# Side-chain changes in a minibinder against a DUF6933 domain-containing protein

The target is a DUF6933 domain-containing protein from Flavobacteriaceae, possibly a single domain of it, with the sequence: MIKTNIFTTRKLEKTTNEFISSEVSIENEFLGNWTATLFYVSNKKCWLIINKLTKYLVIIPNVKKSDLKNISTIFKKTLYFQLNNDGIKTDYTLVDKIIGEINLCETNNDGSTSGSLNNCLFQMDDWKKDYGTYDNMPFRDLNNKLNSSPNKMLNWKYPKEKMDEMIKAYAQHRI

The starting design is a 75-residue minibinder: MSLSERIEELLRRIREAAREVDEEDSEEVKNAISLLENALNSGNFNEELVDILRDYVEDTIRSLRRRDRRRRRRR

The predicted pose of the binder on its target:
């Protein structure tokens, strides 16, 4: 069975403790691991999730405790929506095959990835001032802006460009 | 209604909603339309995919309407 690890920051781990797996799965062969952190908009819990390999980001707005048992489906649907919004043509079936089931993991002390997430959260704080409330936040567009910023760890390519390369490579070689 | 007719209905819904709020040219709307058209052209769809596409269209329409309400209050 295909699985994908999502490591949690300490902040997110505290709110998801009962869903944290006792073990880390073997790293996903294609996209590897992700890391998720918690942030708030108008007192609603939101997740910011980054892929370590591509630096591609996924925002899941308004994650309630009742959503956690379905987090695998919610993540895959949100990723599918975001990929297509960012111009990365793909089918849900392909996303489902790449990701499989989500394995939420405890904090792993990845300073580089945590630093990347913190930089995005500073940008998110600025956007919250511009839009004011949760109902006015264009989360898919803001997520696109984060994925359309040059990243030095990608030799100044965009995360969406690297993710597009990975998605296309998978579609061509895994029928 | 067939699965393909349901996708065509979703196309009509997003186009109508975009016209109502003057957002037909927005990238968000263009991307949603492209997603639905690609699904139709592939011919590979089932109930689950159609439900996913419906959720996408409904989220998009809600986003359009939120933006329109904000613009109206600023005027």
């Amino acid at each position: 069975m295909i699985k994908t690890n999502i490591f949690t920051t300490r902040k997110l781990e505290k709110t998801t403790n009962e869903f944290i797996s006792s073990e880390v799965s073997i790293e996903n062969e294609f996209l590897g691991n992700w890391t998720a952190t918690l942030f708030y908009v108008s007192n609603k819990k939101c997740w910011l999730i980054i892929n370590k390999l591509t630096k591609y980001l996924v925002i899941i707005p308004n994650v309630k405790k009742s959503d956690l048992k379905n987090i695998s489906t919610i993540f895959k649907k949100t990723l599918y929506f975001q990929l297509n919004n960012d111009g990365i043509k793909t089918d849900y079936t392909l996303v489902d095959k790449i990701i499989g089931e989500i394995n939420l993991c405890e904090t792993n002390n990845d300073g580089s990835t945590s630093g990347s997430l913190n930089n995005c959260l500073f940008q998110m704080d600025d956007w919250k001032k511009d839009y004011g409330t949760y109902d006015n936040m264009p989360f898919r567009d803001l997520n696109n802006k984060l994925n359309s910023s040059p990243n030095k760890m990608l030799n100044w390519k965009y995360p969406k460009e690297k993710m597009d390369e990975m998605i296309k490579a998978y579609a061509q070689h895994r029928i | 209604m067939s699965l393909s007719e349901r996708i065509e209905e979703l196309l009509r819904r997003i186009r109508e909603a975009a016209r109502e709020v003057d957002e037909e040219d927005s990238e968000e709307v263009k991307n949603a339309i492209s997603l639905l058209e690609n699904a139709l052209n592939s011919g590979n769809f089932n109930e689950e995919l159609v439900d996913i596409l419906r959720d996408y269209v409904e989220d998009t329409i809600r986003s359009l309407r939120r933006r329109d309400r904000r613009r109206r209050r600023r005027r």

The site spans two stretches of the target. One presents helical Lys77, Tyr80, Phe81, Asn84, Asn85 and Tyr92, with Lys89 in a loop. The other runs from Asp130 to Asp141 and includes a loop at Met137 and Pro138. The binder meets them with helices 2 and 3. Throughout, residues numbered 77 or higher belong to the target, and lower numbers to the binder.

All structures are models, and all effects on binding are predicted from them rather than measured. Each variant is made from, and compared with, the best design so far, called the incumbent.

## Helix 3 from its middle to its tail

Variant 1 is Tyr56Trp. In the starting design, this helix 3 tyrosine rests against the target's Phe81 and Arg140 and hydrogen-bonds to the arginine. The change is predicted to be deleterious. No reliable bound arrangement emerges, so the tryptophan's contacts are unknown. Its larger ring may fit poorly, and it lacks the tyrosine hydroxyl.

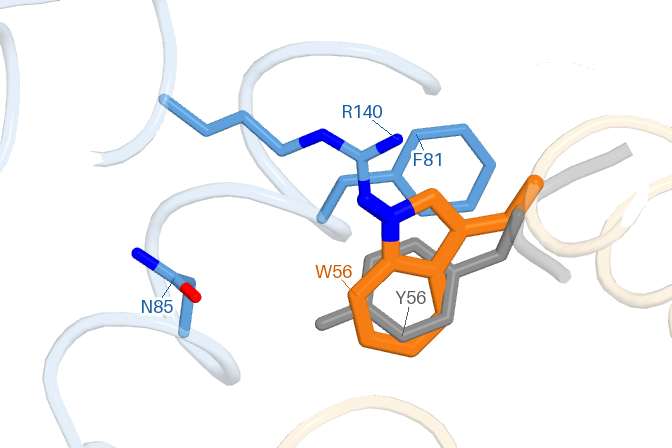
Tyr56Trp beside target Phe81, Asn85 and Arg140, with the old side chain gray, the new one orange and target residues blue. Throughout, dashed lines are the polar contacts of just the one model drawn; a bond that most other predictions lack is treated as absent in the text.

Variant 2 combines Leu53Ile + Arg70Gln, both in helix 3. Leu53 only grazes the target's Tyr80, while Arg70 lies against Tyr131. Together they are predicted to be neutral, and the incumbent stays. Ile53 remains marginal, and Gln70 just brushes Tyr131 and Asn136. Elsewhere, binder Asp59 gains a salt bridge to Arg140, and Asn31 loses its packing against Asn85. Either these positions matter little here, or the gains and losses cancel.

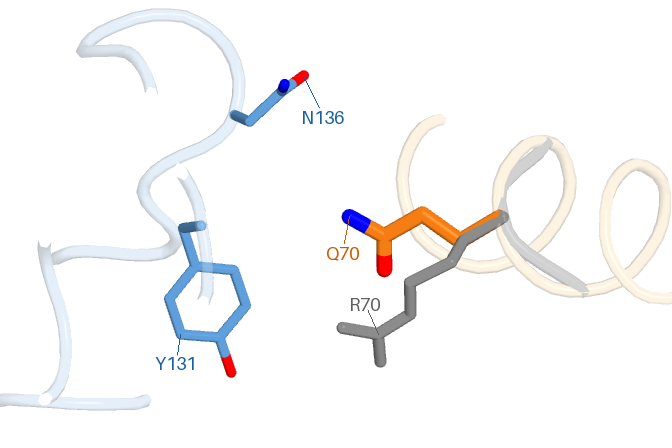
Arg70Gln near target Tyr131 and Asn136, with the old binder laid onto the new pose.

Variant 3, Tyr56Glu, puts an acid in place of the ring that touches Phe81 and Arg140. The predicted effect is deleterious, and the complex cannot be modelled with confidence. Glutamate could in principle pair with the arginine, but it probably cannot replace the broad, flat surface that tyrosine offers both residues.

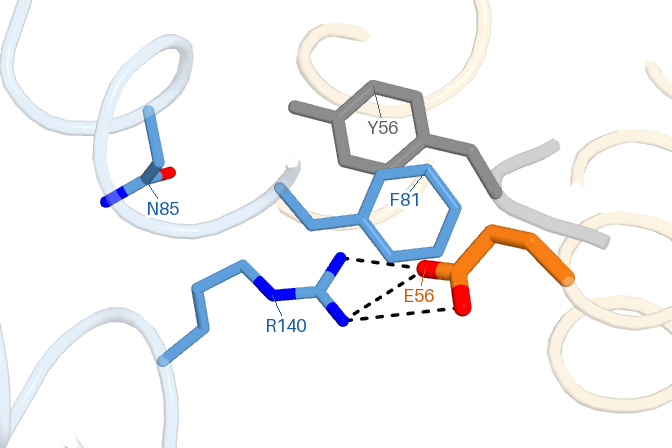
Tyr56Glu with target Phe81, Asn85 and Arg140.

## The Met137–Pro138 loop and the Asn84 edge

Variant 4 makes Ser63Glu + Arg66Lys in helix 3. Ser63 has no stable partner, whereas Arg66 leans on the target's Asp135 and hydrogen-bonds to its backbone. The pair is predicted to be beneficial and becomes the incumbent.

Glu63 lies along Pro138 and Arg140 and hydrogen-bonds to the backbone of Phe139 and Arg140, despite the like charge of nearby Asp141. Lys66 bonds to the Met137 backbone and rests on Met137 and Pro138. Binder Asp59 gains contact with Phe81 and a salt bridge to Arg140, while helix 2 loses contacts with Asn85 and Tyr80. A carboxylate suits backbone NH groups and an amine suits carbonyls, which may explain the gain, although neither change can be credited separately.

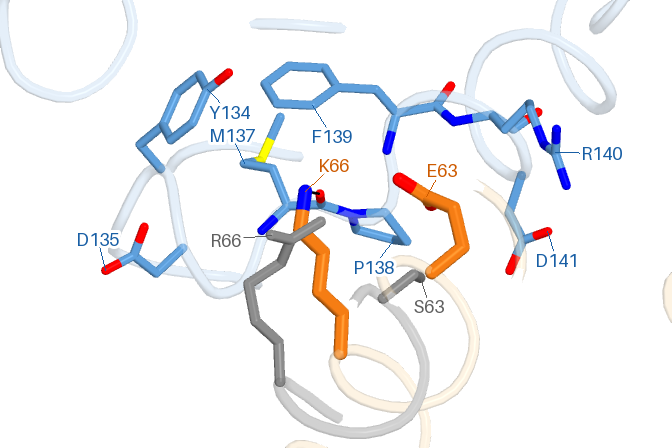
Ser63Glu + Arg66Lys with target Tyr134, Asp135 and Met137 through Asp141.

Variant 5, Asn38Arg, alters a helix 2 residue that makes no lasting contact with the target. This change is predicted to be beneficial and is carried forward. Arg38 hydrogen-bonds to Asn84 and lies against Lys89. Binder Asn31 recovers its bond to the Asn85 backbone and Leu35 its contact with Tyr80, although Asp59 leaves Phe81 and Glu63 loses its bond to the Arg140 backbone. The longer side chain seems to reach a partner that asparagine cannot, perhaps steadying helix 2.

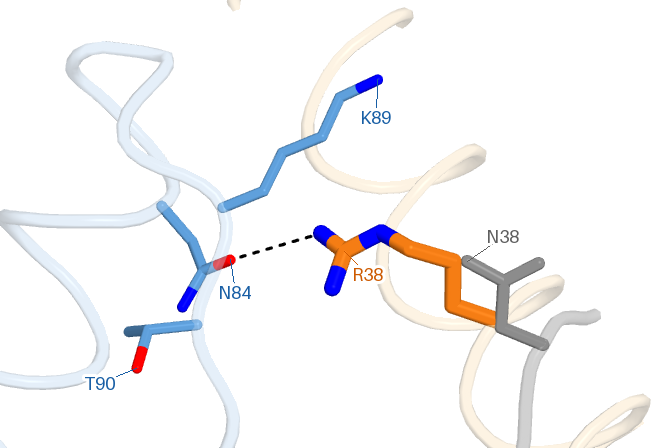
Asn38Arg with target Asn84, Lys89 and Thr90.

## Helix 3 across Phe81 and Arg140

Variant 6 is Tyr56Glu + Thr60Ile. In the incumbent, Tyr56 contacts Phe81 and Arg140, and Thr60 hydrogen-bonds to Arg140. The combination is predicted to be strongly deleterious. The binder shifts on the target: Glu56 touches Phe81 and forms a salt bridge with Arg140, but Ile60 finds no partner, and binder Glu28 loses its own salt bridge to that arginine. The new ion pair apparently fails to repay the losses, though the two changes cannot be separated here.

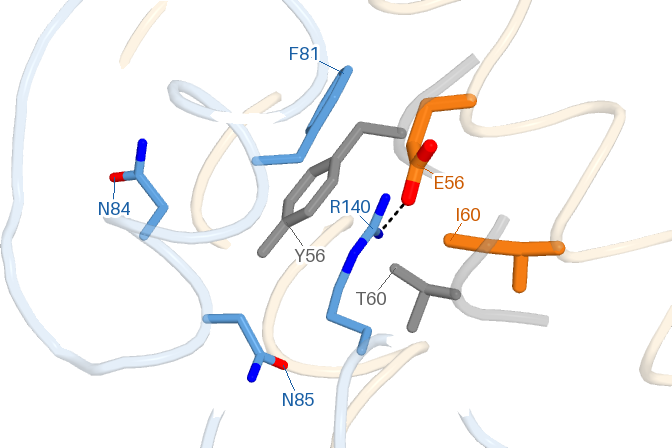
Tyr56Glu + Thr60Ile with target Phe81, Asn84, Asn85 and Arg140.

Variant 7 applies Tyr56Glu alone, removing the same ring from Phe81 and Arg140 while keeping Thr60. It is predicted to be strongly deleterious, with no dependable placement of the binder. Replacing the tyrosine is thus enough for a large predicted loss, presumably because its packing matters more than charge pairing.

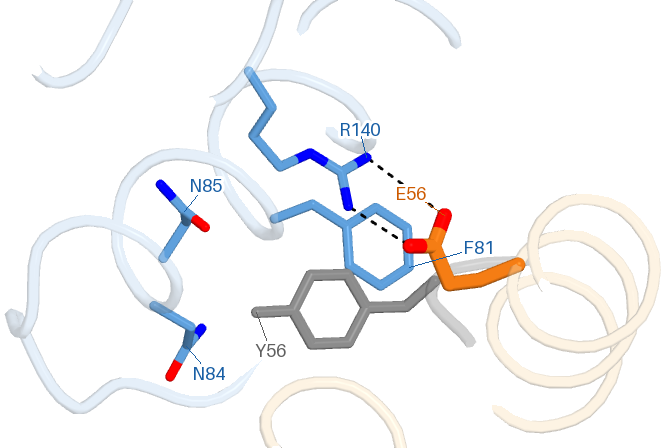
Tyr56Glu with target Phe81, Asn84, Asn85 and Arg140.

In variant 8, Asp59Lys reverses the charge of a residue that forms a salt bridge with the target's Arg140. The prediction is strongly deleterious, and no trustworthy complex is obtained. The likely cause is that repulsion replaces attraction beside an arginine that several binder side chains engage.

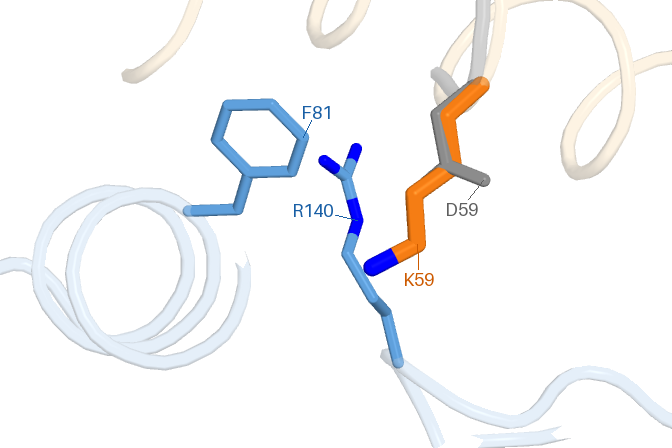
Asp59Lys near target Phe81 and Arg140, with the variant laid onto the earlier design's pose.

Variant 9, Ile52Leu, changes a side chain nestled among the target's Lys77, Tyr80, Phe81 and Tyr92. Predicted to be beneficial, it gives the new incumbent. Leu52 keeps Lys77, Phe81 and Tyr92 but no longer packs against Tyr80. Farther along the helix, Glu63 gains a hydrogen bond to the Asp141 backbone, and Lys66 settles against Pro138. The local contacts alone do not explain the gain. Leucine branches farther from the backbone and favors helices more than isoleucine does, so it may seat helix 3 better.

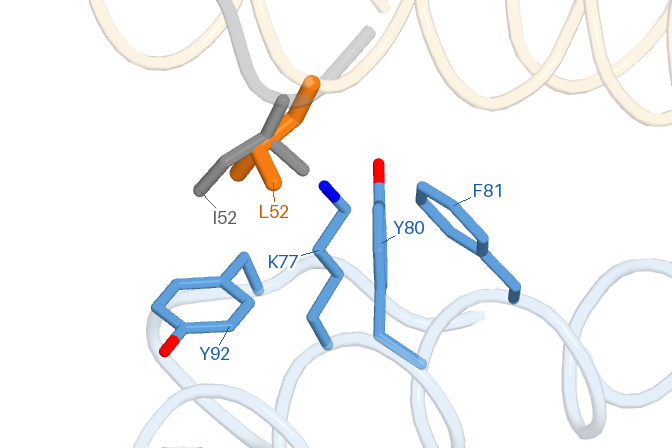
Ile52Leu among target Lys77, Tyr80, Phe81 and Tyr92.

Variant 10 makes Tyr56Glu in this incumbent, where the tyrosine lies against Phe81 and Arg140 and hydrogen-bonds to the Asn85 backbone. The change is predicted to be strongly deleterious and leaves the binding mode unresolved. Leu52 apparently does not make the ring dispensable, and a charged glutamate cannot donate the hydrogen bond that the hydroxyl can.

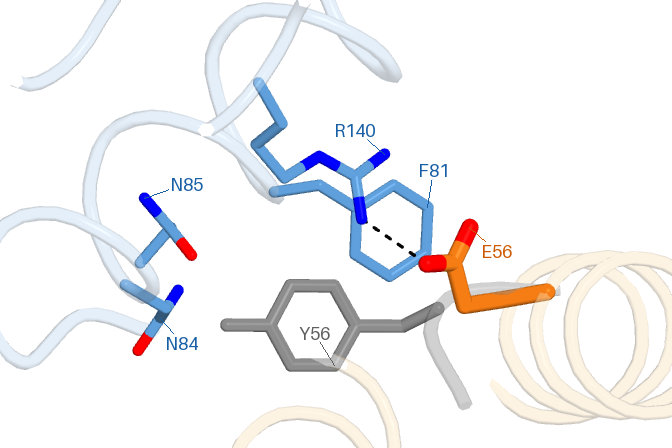
Tyr56Glu beside target Phe81, Asn84, Asn85 and Arg140.

Variant 11 is Thr60Ile, at the threonine that hydrogen-bonds to Arg140. A strongly deleterious effect is predicted, without a credible bound model. Isoleucine keeps threonine's branching but adds bulk and lacks the hydroxyl, so this position probably needs a small polar group next to the arginine.

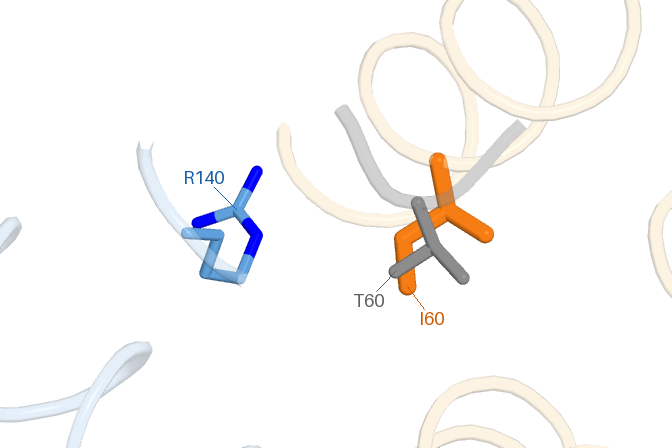
Thr60Ile with target Arg140.

## The periphery and helix 2

Variant 12, Glu37Lys, reverses a helix 2 charge that has no steady partner on the target. It is predicted to be neutral and is not retained. Lys37 also stays clear of the target, although neighboring Arg38 now sits close to the like charge of Lys89. This position seems able to take either charge.

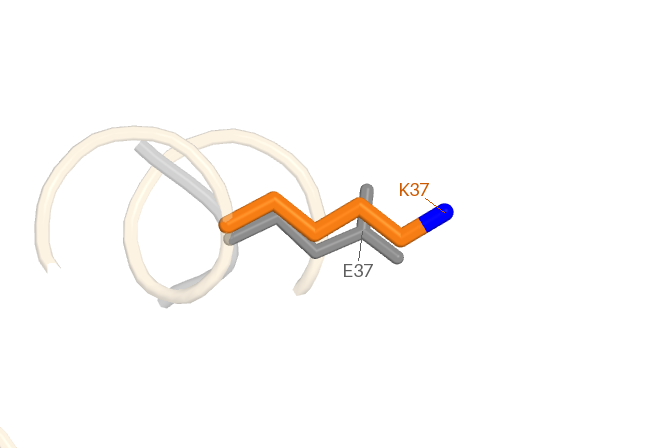
Glu37Lys, with no target residue close enough to be drawn.

Variant 13, Asp68Lys, reverses a charge late in helix 3 that likewise has no steady partner. The predicted effect is strongly deleterious. Lys68 does not engage the target either, but binder Glu63 loses its bond to the Phe139 backbone, and Arg70 trades a salt bridge with Asp130 for a hydrogen bond to Tyr131. These shifts do not readily explain so large an effect. One possibility is that Asp68 stabilizes the arginine-rich tail by offsetting its charge.

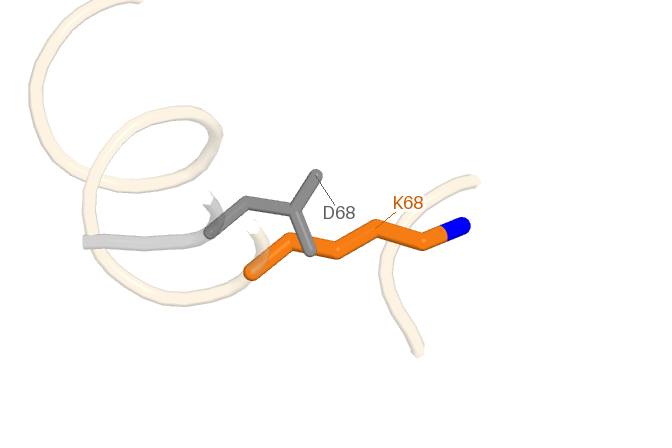
Asp68Lys, with no target residue near enough to appear.

Variant 14 joins Lys30Gln + Tyr56Glu. Lys30, in helix 2, has no persistent target contact, while Tyr56 touches Phe81, Arg140 and the Asn85 backbone. The pair is predicted to be strongly deleterious, and the binder cannot be placed reliably. Tyr56Glu alone behaves similarly and probably accounts for this, leaving the effect of Lys30Gln unknown.

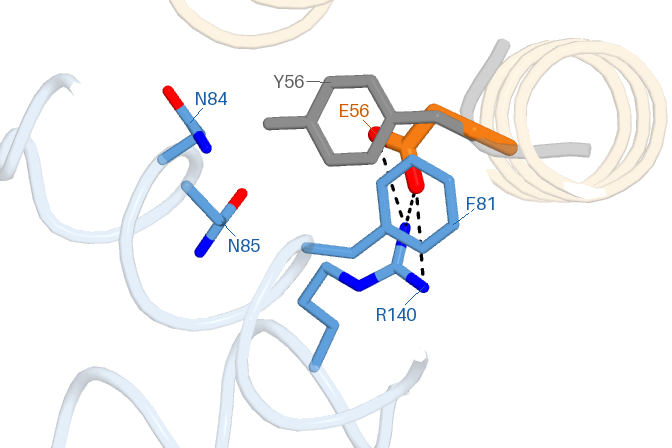
Tyr56Glu near target Phe81, Asn84, Asn85 and Arg140.

Variant 15, Leu35Ile, alters the helix 2 leucine that rests on the target's Tyr80 and Asn84. This is predicted to be strongly deleterious, and no convincing complex results. Since the two residues are isomers, shape is the likely issue: isoleucine's branch near the backbone may crowd the interface or disturb the helix.

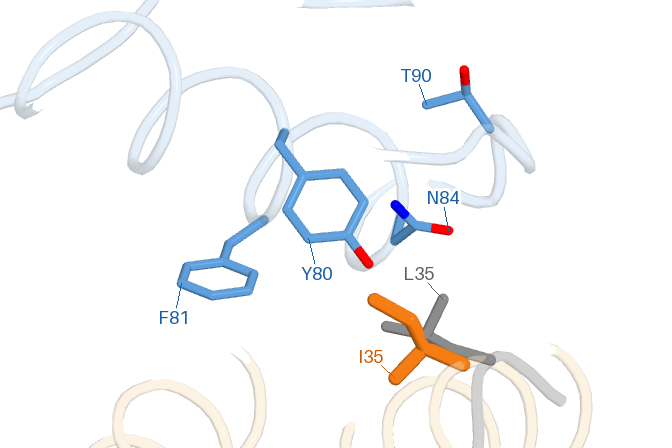
Leu35Ile with target Tyr80, Phe81, Asn84 and Thr90.

Variant 16 is Glu28His. This helix 2 glutamate forms a salt bridge with Arg140, while lying near the like charge of Asp141. The change is predicted to be strongly deleterious. His28 merely grazes Asn85, and binder Asp59 gains packing against Arg140. Losing the salt bridge appears to cost far more than is gained by relieving any repulsion from Asp141.

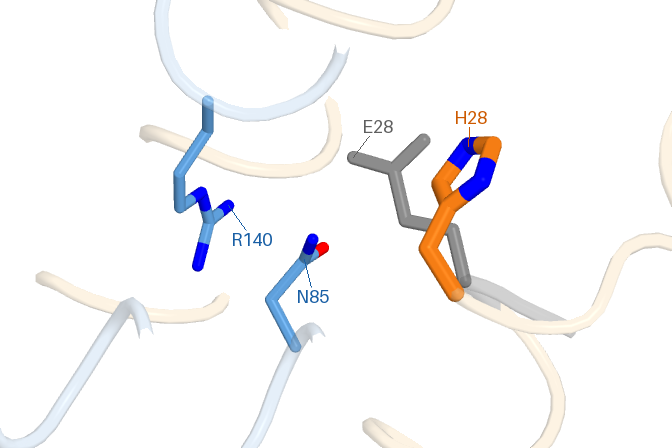
Glu28His with target Asn85 and Arg140.

## The resulting interface

The best design is variant 9, which carries Asn38Arg + Ile52Leu + Ser63Glu + Arg66Lys. It is predicted to bind far better than the starting design, and its interface is modelled with confidence. Its sequence is: MSLSERIEELLRRIREAAREVDEEDSEEVKNAISLLERALNSGNFNEELVDLLRDYVEDTIRELRKRDRRRRRRR

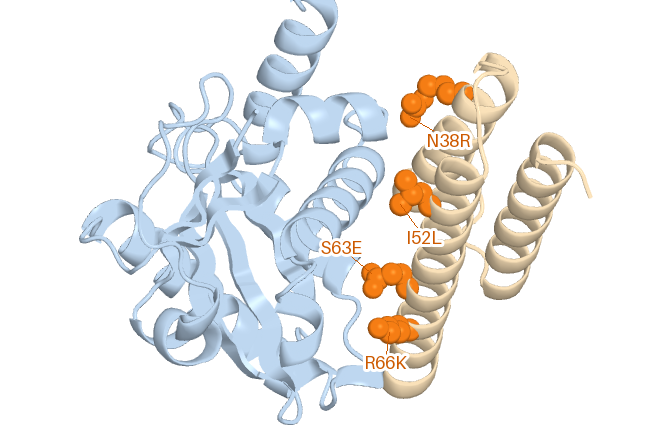
The whole final complex, with the target pale blue, the binder pale orange and side chains that differ from the start as orange spheres.

## What the target wants from a binder

The predictions favor a binder that surrounds the target's Arg140 with complementary groups: acids at positions 28 and 59, a small hydroxyl-bearing residue at 60, and tyrosine at 56, whose ring also covers Phe81. They favor leucine over isoleucine both at 35, against Tyr80 and Asn84, and at 52, against Lys77, Phe81 and Tyr92.

At the edges, they favor a long hydrogen-bond donor at 38 to reach Asn84, and Glu63 together with Lys66 to engage the backbone from Met137 to Asp141. Binder Asn31, Asp55, Arg67 and Arg69 add polar contacts in the model, but their importance is untested.

The changes to avoid, by prediction, are tryptophan or glutamate at 56, lysine at 59, isoleucine at 35 or 60, and histidine at 28. Distance from the target is no guarantee of tolerance: charge reversal is predicted to be neutral at 37 but strongly deleterious at 68.